# Side-chain chemistry of a minibinder against a Mn-containing catalase

The site on this Mn-containing catalase mixes aromatic and aliphatic side chains with charged groups and exposed loop backbone. A binder, here a 77-residue minibinder, must fit this uneven surface while paying for the water it strips from polar atoms. All structures and binding outcomes below are computed, and none is measured.

Target sequence: MSEINYEKHKRGKYADPSPYPEVKVLNPNLNYAEILMDDYAGVISEFTAISQYLYHYFLFKQIDKELGDLLENIATTEMLHMEILADTIKKLGGSPVIRGSNSSIHENFWSGKYIYYGSDLCMQLKVDIDAEYKAIAEYEKHIYYINDFHVQAILQRIILDEKVHIHLFTQALQKFCGC

Starting binder sequence: GGADSEKDPVFNRFLDLVAKTFDLAWEETKDSKKDAIIVLRNFVELLLIFRPALEGNKKYEKLLKKVRDRLEEAENA

This is the structural model for those sequences.
């Protein structure tokens, strides 16, 4: 994770061109850390997106290079998001294990059942677009609940990338599926 | 498959991510047999999902072995 150069990666077309904020928090806050665990490795999460897009990448990279490149680079952006969230969770006093937030947290560790395994290209692209919209909705909800402007700025910046992903996935859907 | 994945930077970055997150999850759960087994089984499931893509990749095989060895240890404790 520390091997990804944030500035170099975001200069491509697969992320918003603005810089990521420095990872800071106003104060440690375990409740905020738990909220971010959902974004980190919950059902609607960076880890779910990474895993899903890499599964699709594996299926498509040998069929179409442009689509393979799209999935690879979007997944790489999501890995940067996951790293940023892990750092933020640690600064809030949490531990970024692969699970979501829940009152029974140890029984809700991340599962491969969260990702879509279908092999139909057009359905996969639709599911990926839906995943990006759901991610934005979750981030906006968490921005509303988290009263820490450093954390809010991080989530707002991540949303900008997700909007780029929606645009790119929508272009791919139109190109390959006529929608 | 797996041999081609060693030339693919995104799979290498993914495996590094999984290895780091596994180490953190293990350290957080190793003192609870129930939690440790859940985490270890979930990581085995995750790695097996990607077997068609990663079988034969040296980093993948090392990580899968590490997780399986820890699971055996936890089940036998």
């Amino acid at each position: 994770m520390s091997e990804i150069n944030y500035e170099k990666h975001k200069r491509g077309k697969y992320a918003d061109p603005s810089p990521y904020p420095e990872v800071k928090v106003l104060n440690p806050n375990l409740n905020y850390a738990e909220i971010l665990m959902d974004d980190y490795a919950g059902v609607i999460s960076e880890f779910t997106a990474i895993s899903q897009y890499l599964y699709h990448y594996f299926l498509f990279k040998q069929i179409d290079k442009e689509l393979g490149d799209l999935l690879e680079n979007i997944a790489t952006t999501e890995m940067l998001h996951m790293e940023i969230l892990a750092d933020t969770i640690k600064k809030l006093g949490g531990s970024p294990v692969i699970r979501g937030s829940n009152s029974s947290i140890h029984e809700n560790f991340w599962s491969g059942k969260y990702i879509y395994y279908g092999s139909d290209l057009c359905m996969q692209l639709k599911v990926d677009i839906d995943a990006e919209y759901k991610a934005i909705a979750e981030y906006e909800k968490h921005i509303y609940y988290i009263n820490d402007f450093h954390v809010q700025a991080i989530l707002q910046r991540i949303i900008l990338d997700e909007k780029v992903h929606i645009h790119l996935f929508t272009q791919a859907l139109q190109k390959f599926c006529g929608c | 498959g797996g041999a081609d994945s060693e030339k693919d930077p995104v799979f290498n970055r993914f495996l590094d991510l999984v290895a780091k997150t596994f180490d953190l999850a293990w350290e957080e759960t190793k003192d609870s047999k129930k939690d440790a087994i859940i985490v270890l089984r979930n990581f085995v499931e995750l790695l097996l999902i990607f077997r068609p893509a990663l079988e034969g990749n040296k980093k993948y095989e090392k990580l899968l072995k590490k997780v399986r060895d820890r699971l055996e240890e936890a089940e036998n404790a």

Each mutant is built on and compared with the baseline, the best design up to that point.

## 1. F14I+V39M

Binder Phe14 lies against target Phe47, Ile50, Leu54 and Met79, while binder Val39 touches target Phe109. The predicted effect is strongly negative, and the baseline stays. The mutant cannot be placed reliably on the target, so its contacts are unknown. Isoleucine may underfill the hydrophobic patch, or methionine may crowd the target loop.

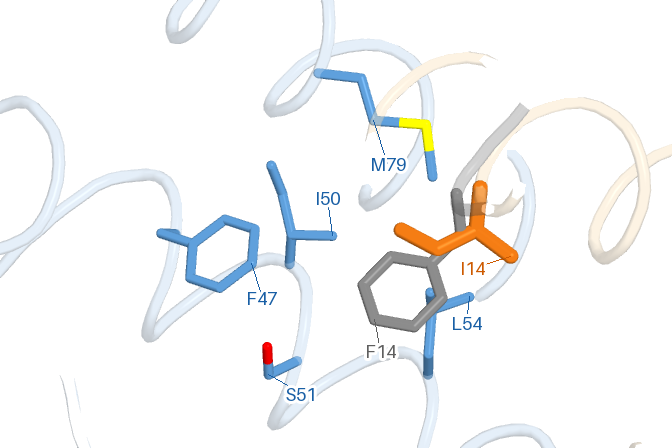
F14I is shown among target Phe47, Ile50, Leu54 and Met79, with the old side chain gray, the new one orange and target residues blue. Throughout, dashed lines are the polar contacts of just the one model drawn; only those that persist from model to model count as bonds in the text.

## 2. R13S+D16G

Binder Arg13 hydrogen-bonds to target Thr76, whereas binder Asp16 has no stable partner on the target. Predicted binding is essentially unchanged, and neither substitution is kept. The serine only grazes target Met79 and the glycine makes no lasting contact, suggesting that the arginine's hydrogen bond contributes little.

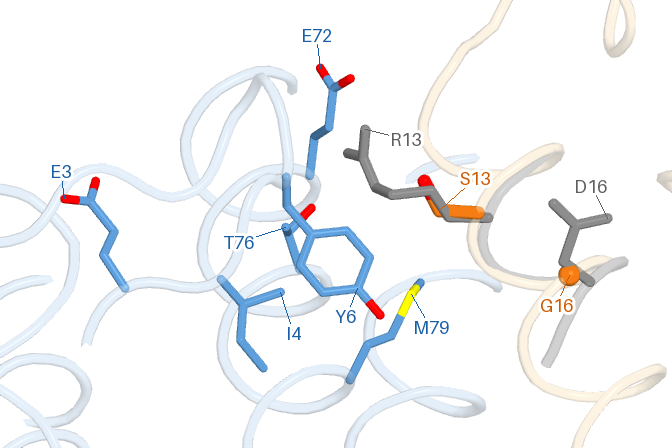
R13S+D16G is shown with target Glu72, Thr76 and Met79.

## 3. I38M+E45D

Binder Ile38 rests on target Phe109, and binder Glu45 brushes target Ser111. The predicted effect is neutral, so the baseline stands. Methionine covers the same aromatic ring, while the shorter aspartate loses a marginal contact. The ring appears to accept either nonpolar side chain.

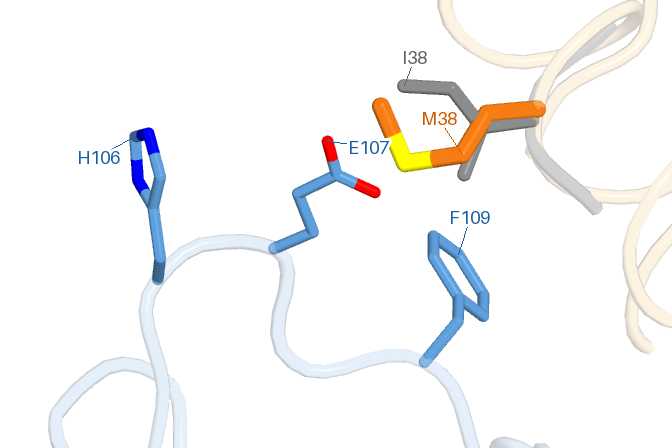
I38M is shown with target His106, Glu107 and Phe109.

## 4. N42M+A53L

Binder Asn42 hydrogen-bonds to the backbone of target Trp110, and binder Ala53 touches target Phe58. Predicted binding is weaker, and the pair is dropped. Methionine now lies against target Ile98 and Phe109, and leucine against target Tyr55 and Phe58. The added nonpolar contact probably fails to repay the lost backbone bond, although the substitutions are not tested separately.

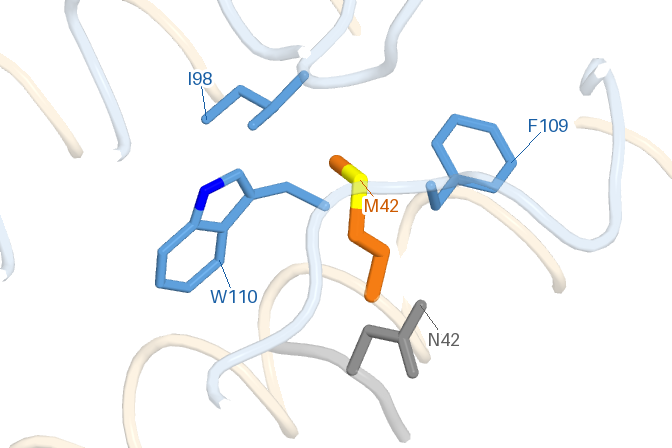
N42M is shown with target Ile98, Phe109 and Trp110.

## 5. V10M+F50Y

Binder Val10 contacts target Leu54, Tyr57 and Glu72, while binder Phe50 covers target Ser51, Leu54 and Tyr55. This pair has a negative predicted effect and is not kept. Methionine retains the valine's partners, and tyrosine adds a hydrogen bond to the backbone of target Ser51. These contacts do not explain the decline, though crowding or the cost of burying a hydroxyl could.

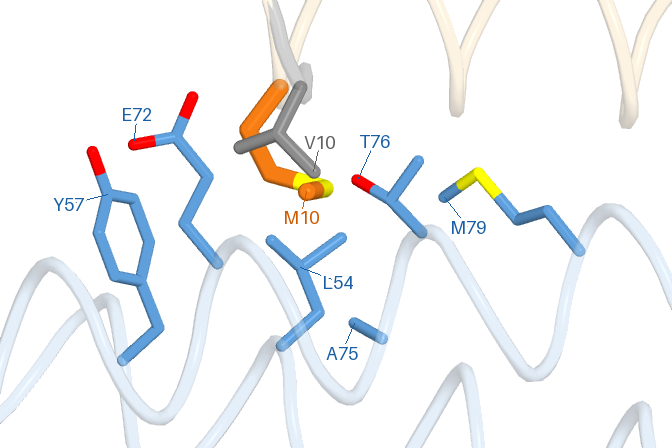
V10M is shown with target Leu54, Tyr57 and Glu72.

## 6. F11W+L24I

Binder Phe11 meets target Tyr57 and Phe58, and binder Leu24 only skims target Pro96 and Val97. Predicted binding is much stronger, and this mutant becomes the baseline.

Tryptophan keeps both aromatic partners and also reaches target Leu54, while isoleucine settles onto the target's proline and valine. Elsewhere, binder Ile49 gains contact with target Tyr55, and binder Arg13 loses its hydrogen bond to target Thr76. The larger ring and the shifted branch point plausibly bury more nonpolar surface, but their shares of the gain are unknown.

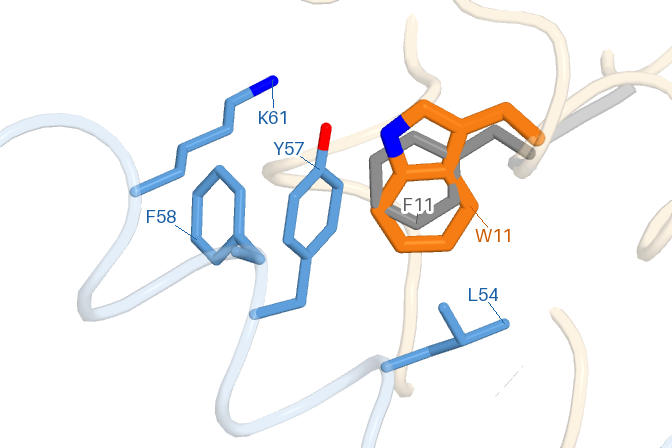
F11W is shown with target Leu54, Tyr57, Phe58 and Lys61.

## 7. D35M+I38K

In the new baseline, binder Asp35 touches target Ile105 and hydrogen-bonds to target His106, which binder Ile38 also contacts. Predicted binding stays about level, and the pair is not adopted. Both new side chains lie against target Phe109, lysine presumably through its hydrocarbon stem. This region seems able to trade one set of contacts for another.

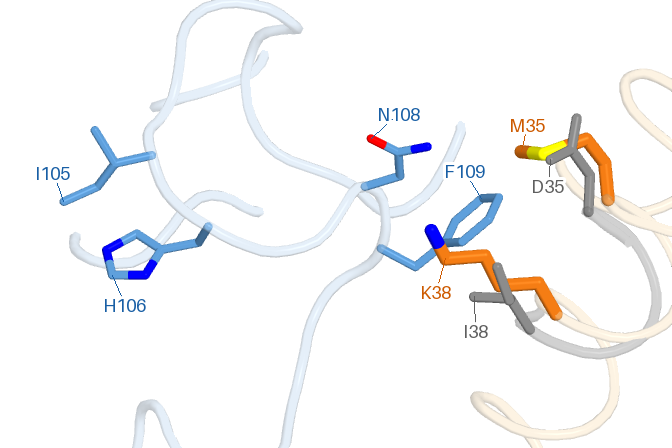
D35M+I38K is shown with target Ile105, His106 and Phe109.

## 8. A25S+E28Y

Binder Ala25 lightly contacts target Val97 and Ile98, while binder Glu28 hydrogen-bonds to target Ser95 and touches target Val97. The predicted effect is positive, and both substitutions join the baseline.

Serine forms a hydrogen bond to the backbone of target Ile98. Tyrosine gives up the glutamate's bond but stays against target Val97. A small hydroxyl suits exposed loop backbone and a ring can shield a valine, so either substitution or both may account for the gain.

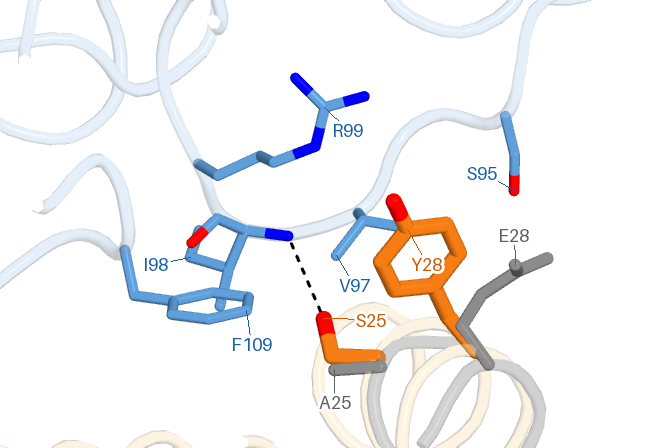
A25S+E28Y is shown with target Ser95, Val97 and Ile98.

## 9. E45Y+I49F

Binder Glu45 grazes target Ser111, Gly112 and Lys113, and binder Ile49 rests on target Tyr55 and Tyr117. Predicted binding weakens, so the baseline is retained. Phenylalanine keeps the isoleucine's partners and adds target Ile115, whereas the new tyrosine finds no stable contact. The cause is unclear, but a loose attraction between the glutamate and target Lys113 may be lost.

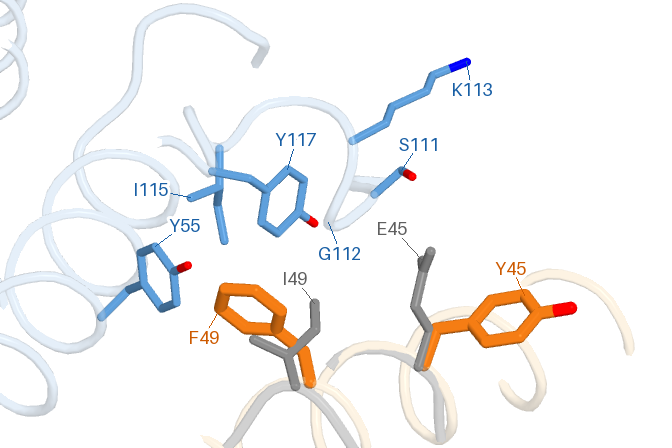
E45Y+I49F is shown with target Tyr55, Lys113, Ile115 and Tyr117.

## 10. D8W+L46W

Binder Asp8 hydrogen-bonds to target Tyr57 and forms a salt bridge with target Lys61, despite lying near the like-charged target Glu72. Binder Leu46 contacts target Phe47 and Trp110. The predicted effect is negative, and the mutant is set aside. Binder Trp8 makes no lasting contact, while binder Trp46 keeps the leucine's partners and hydrogen-bonds to target Ser51. Losing the aspartate's polar interactions may outweigh that addition.

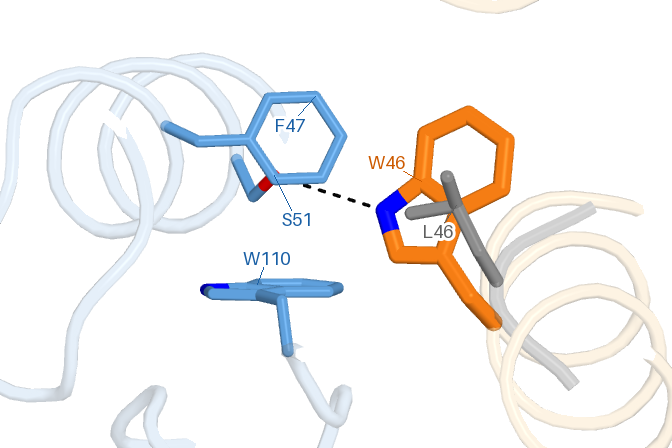
L46W is shown with target Phe47, Ser51 and Trp110.

## 11. F14I+F43E

Binder Phe14 now sits on target Ile50 and Leu54, and binder Phe43 on target Ile98. The mutant shows weaker predicted binding and is discarded. Isoleucine touches target Leu54 and Met79, glutamate has no stable partner, and binder Ile24 loses its hold on target Pro96 and Val97. Removing both rings probably loosens the hydrophobic core of the interface, where a carboxylate is a poor match.

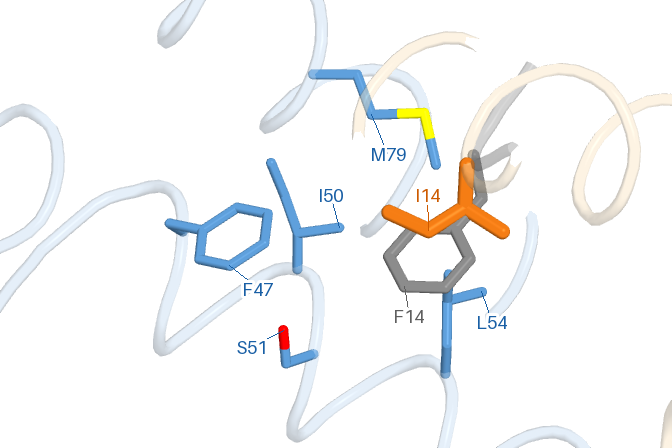
F14I is shown with target Phe47, Ile50, Leu54 and Met79.

## 12. V10H+L46M

Binder Val10 lies against target Leu54, Tyr57 and Glu72, and binder Leu46 spans target Phe47 and Trp110. The predicted effect is negative, leaving the baseline in place. Histidine contacts target Glu72 and Asn73 and hydrogen-bonds to target Thr76, while methionine keeps only target Trp110. Binder Asp8 loses its salt bridge, although binder Arg13 gains one with target Glu83. The new polar contacts apparently do not offset the lost packing.

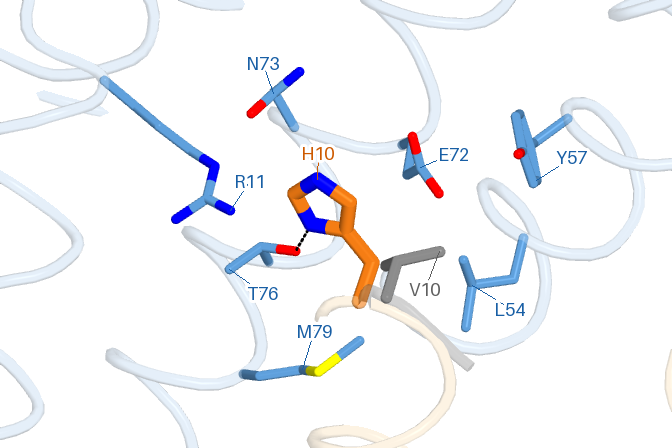
V10H is shown with target Leu54, Tyr57, Glu72, Asn73 and Thr76.

## 13. I49F+A53L

Binder Ile49 touches target Tyr55 and Tyr117, and binder Ala53 touches target Phe58. There is no appreciable change in predicted binding, and the baseline stays. Phenylalanine additionally reaches target Trp110, Gly112 and Ile115, and its backbone hydrogen-bonds to target Tyr55, which the leucine also contacts. Losses elsewhere, at target Val97 and Phe109, may cancel these gains. The result hints that E45Y and N42M are the costlier halves of the earlier pairs.

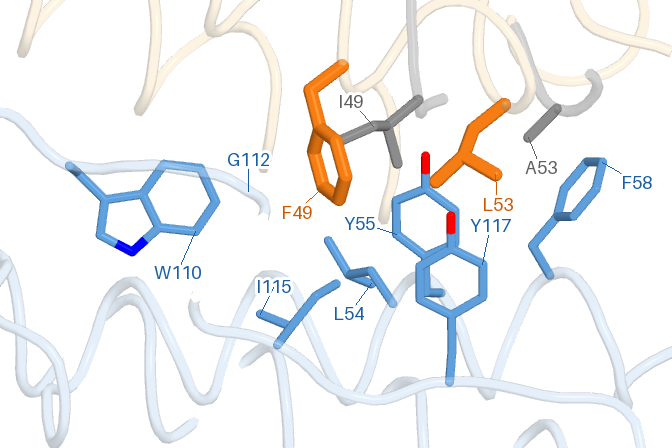
I49F+A53L is shown with target Tyr55, Phe58, Trp110, Ile115 and Tyr117.

## 14. R13F+N42Y

Binder Arg13 lies along target Thr76 and Met79, and binder Asn42 bonds to the backbone of target Trp110. Predicted binding is much weaker, and neither substitution is kept. Phenylalanine touches only target Met79, while tyrosine rests on target Phe109 without the backbone bond. That loss is a likely contributor, perhaps compounded by the bulk of two new rings.

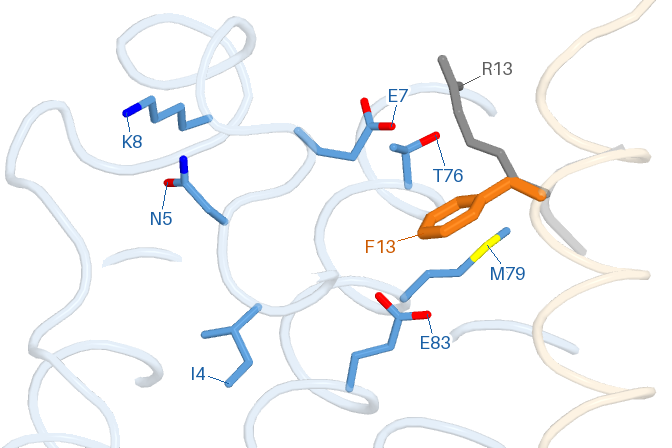
R13F is shown with target Thr76, Met79 and Glu83.

## 15. N42D+E45A

Binder Asn42 engages the backbone of target Trp110, while binder Glu45 skims target Ser111, Gly112 and Lys113. The pair has a negative predicted effect and is rejected. Aspartate only brushes target Phe109 and Trp110, and alanine makes no stable contact. Aspartate matches asparagine in size but lacks its hydrogen-bond donor, which may explain the missing bond. Removing the glutamate could also contribute.

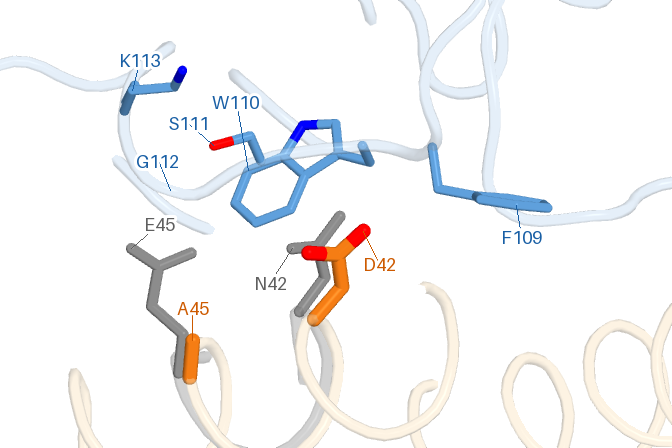
N42D+E45A is shown with target Phe109, Trp110, Ser111 and Lys113.

## The final design and what the target favors

The best design overall carries F11W+L24I+A25S+E28Y. Its interface is modelled with confidence, and its predicted binding is much stronger than that of the starting binder.

Final binder sequence: GGADSEKDPVWNRFLDLVAKTFDISWEYTKDSKKDAIIVLRNFVELLLIFRPALEGNKKYEKLLKKVRDRLEEAENA

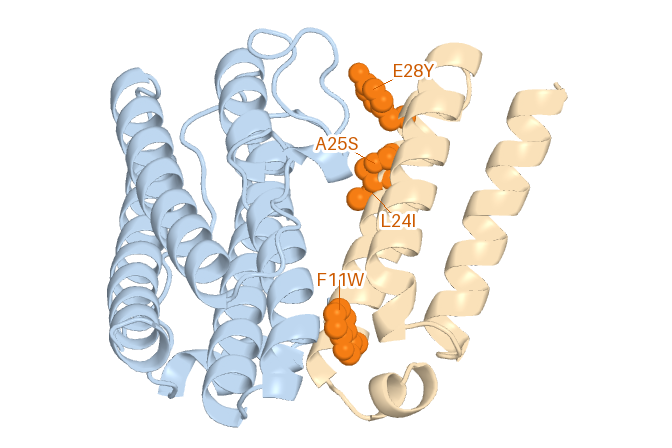
The final complex is shown with the target pale blue, the binder pale orange and the side chains of F11W+L24I+A25S+E28Y as orange spheres.

Against the target's helical face, around Phe47, Leu54, Tyr57 and Phe58, the predictions favor a fitted nonpolar surface: aromatic binder Trp11, Phe14 and Phe50, flanked by aliphatic Val10 and Leu46. At its edge they favor binder Asp8, paired with target Lys61.

Along the target's loops, they favor nonpolar cover for Pro96, Val97 and Ile98, supplied by binder Ile24, Tyr28 and Phe43. They also favor small, neutral hydrogen-bonding side chains, with binder Ser25 and Asn42 engaging the backbone of target Ile98 and Trp110, respectively. Binder positions 16, 35, 38, 49 and 53 appear more permissive.

Because every substitution is tested in a pair, these assignments remain inferences. The predictions disfavor mutants that remove the binder's core rings or replace its Asn42, Val10 or Asp8, and they do not reliably reward extra bulk or an added hydrogen bond.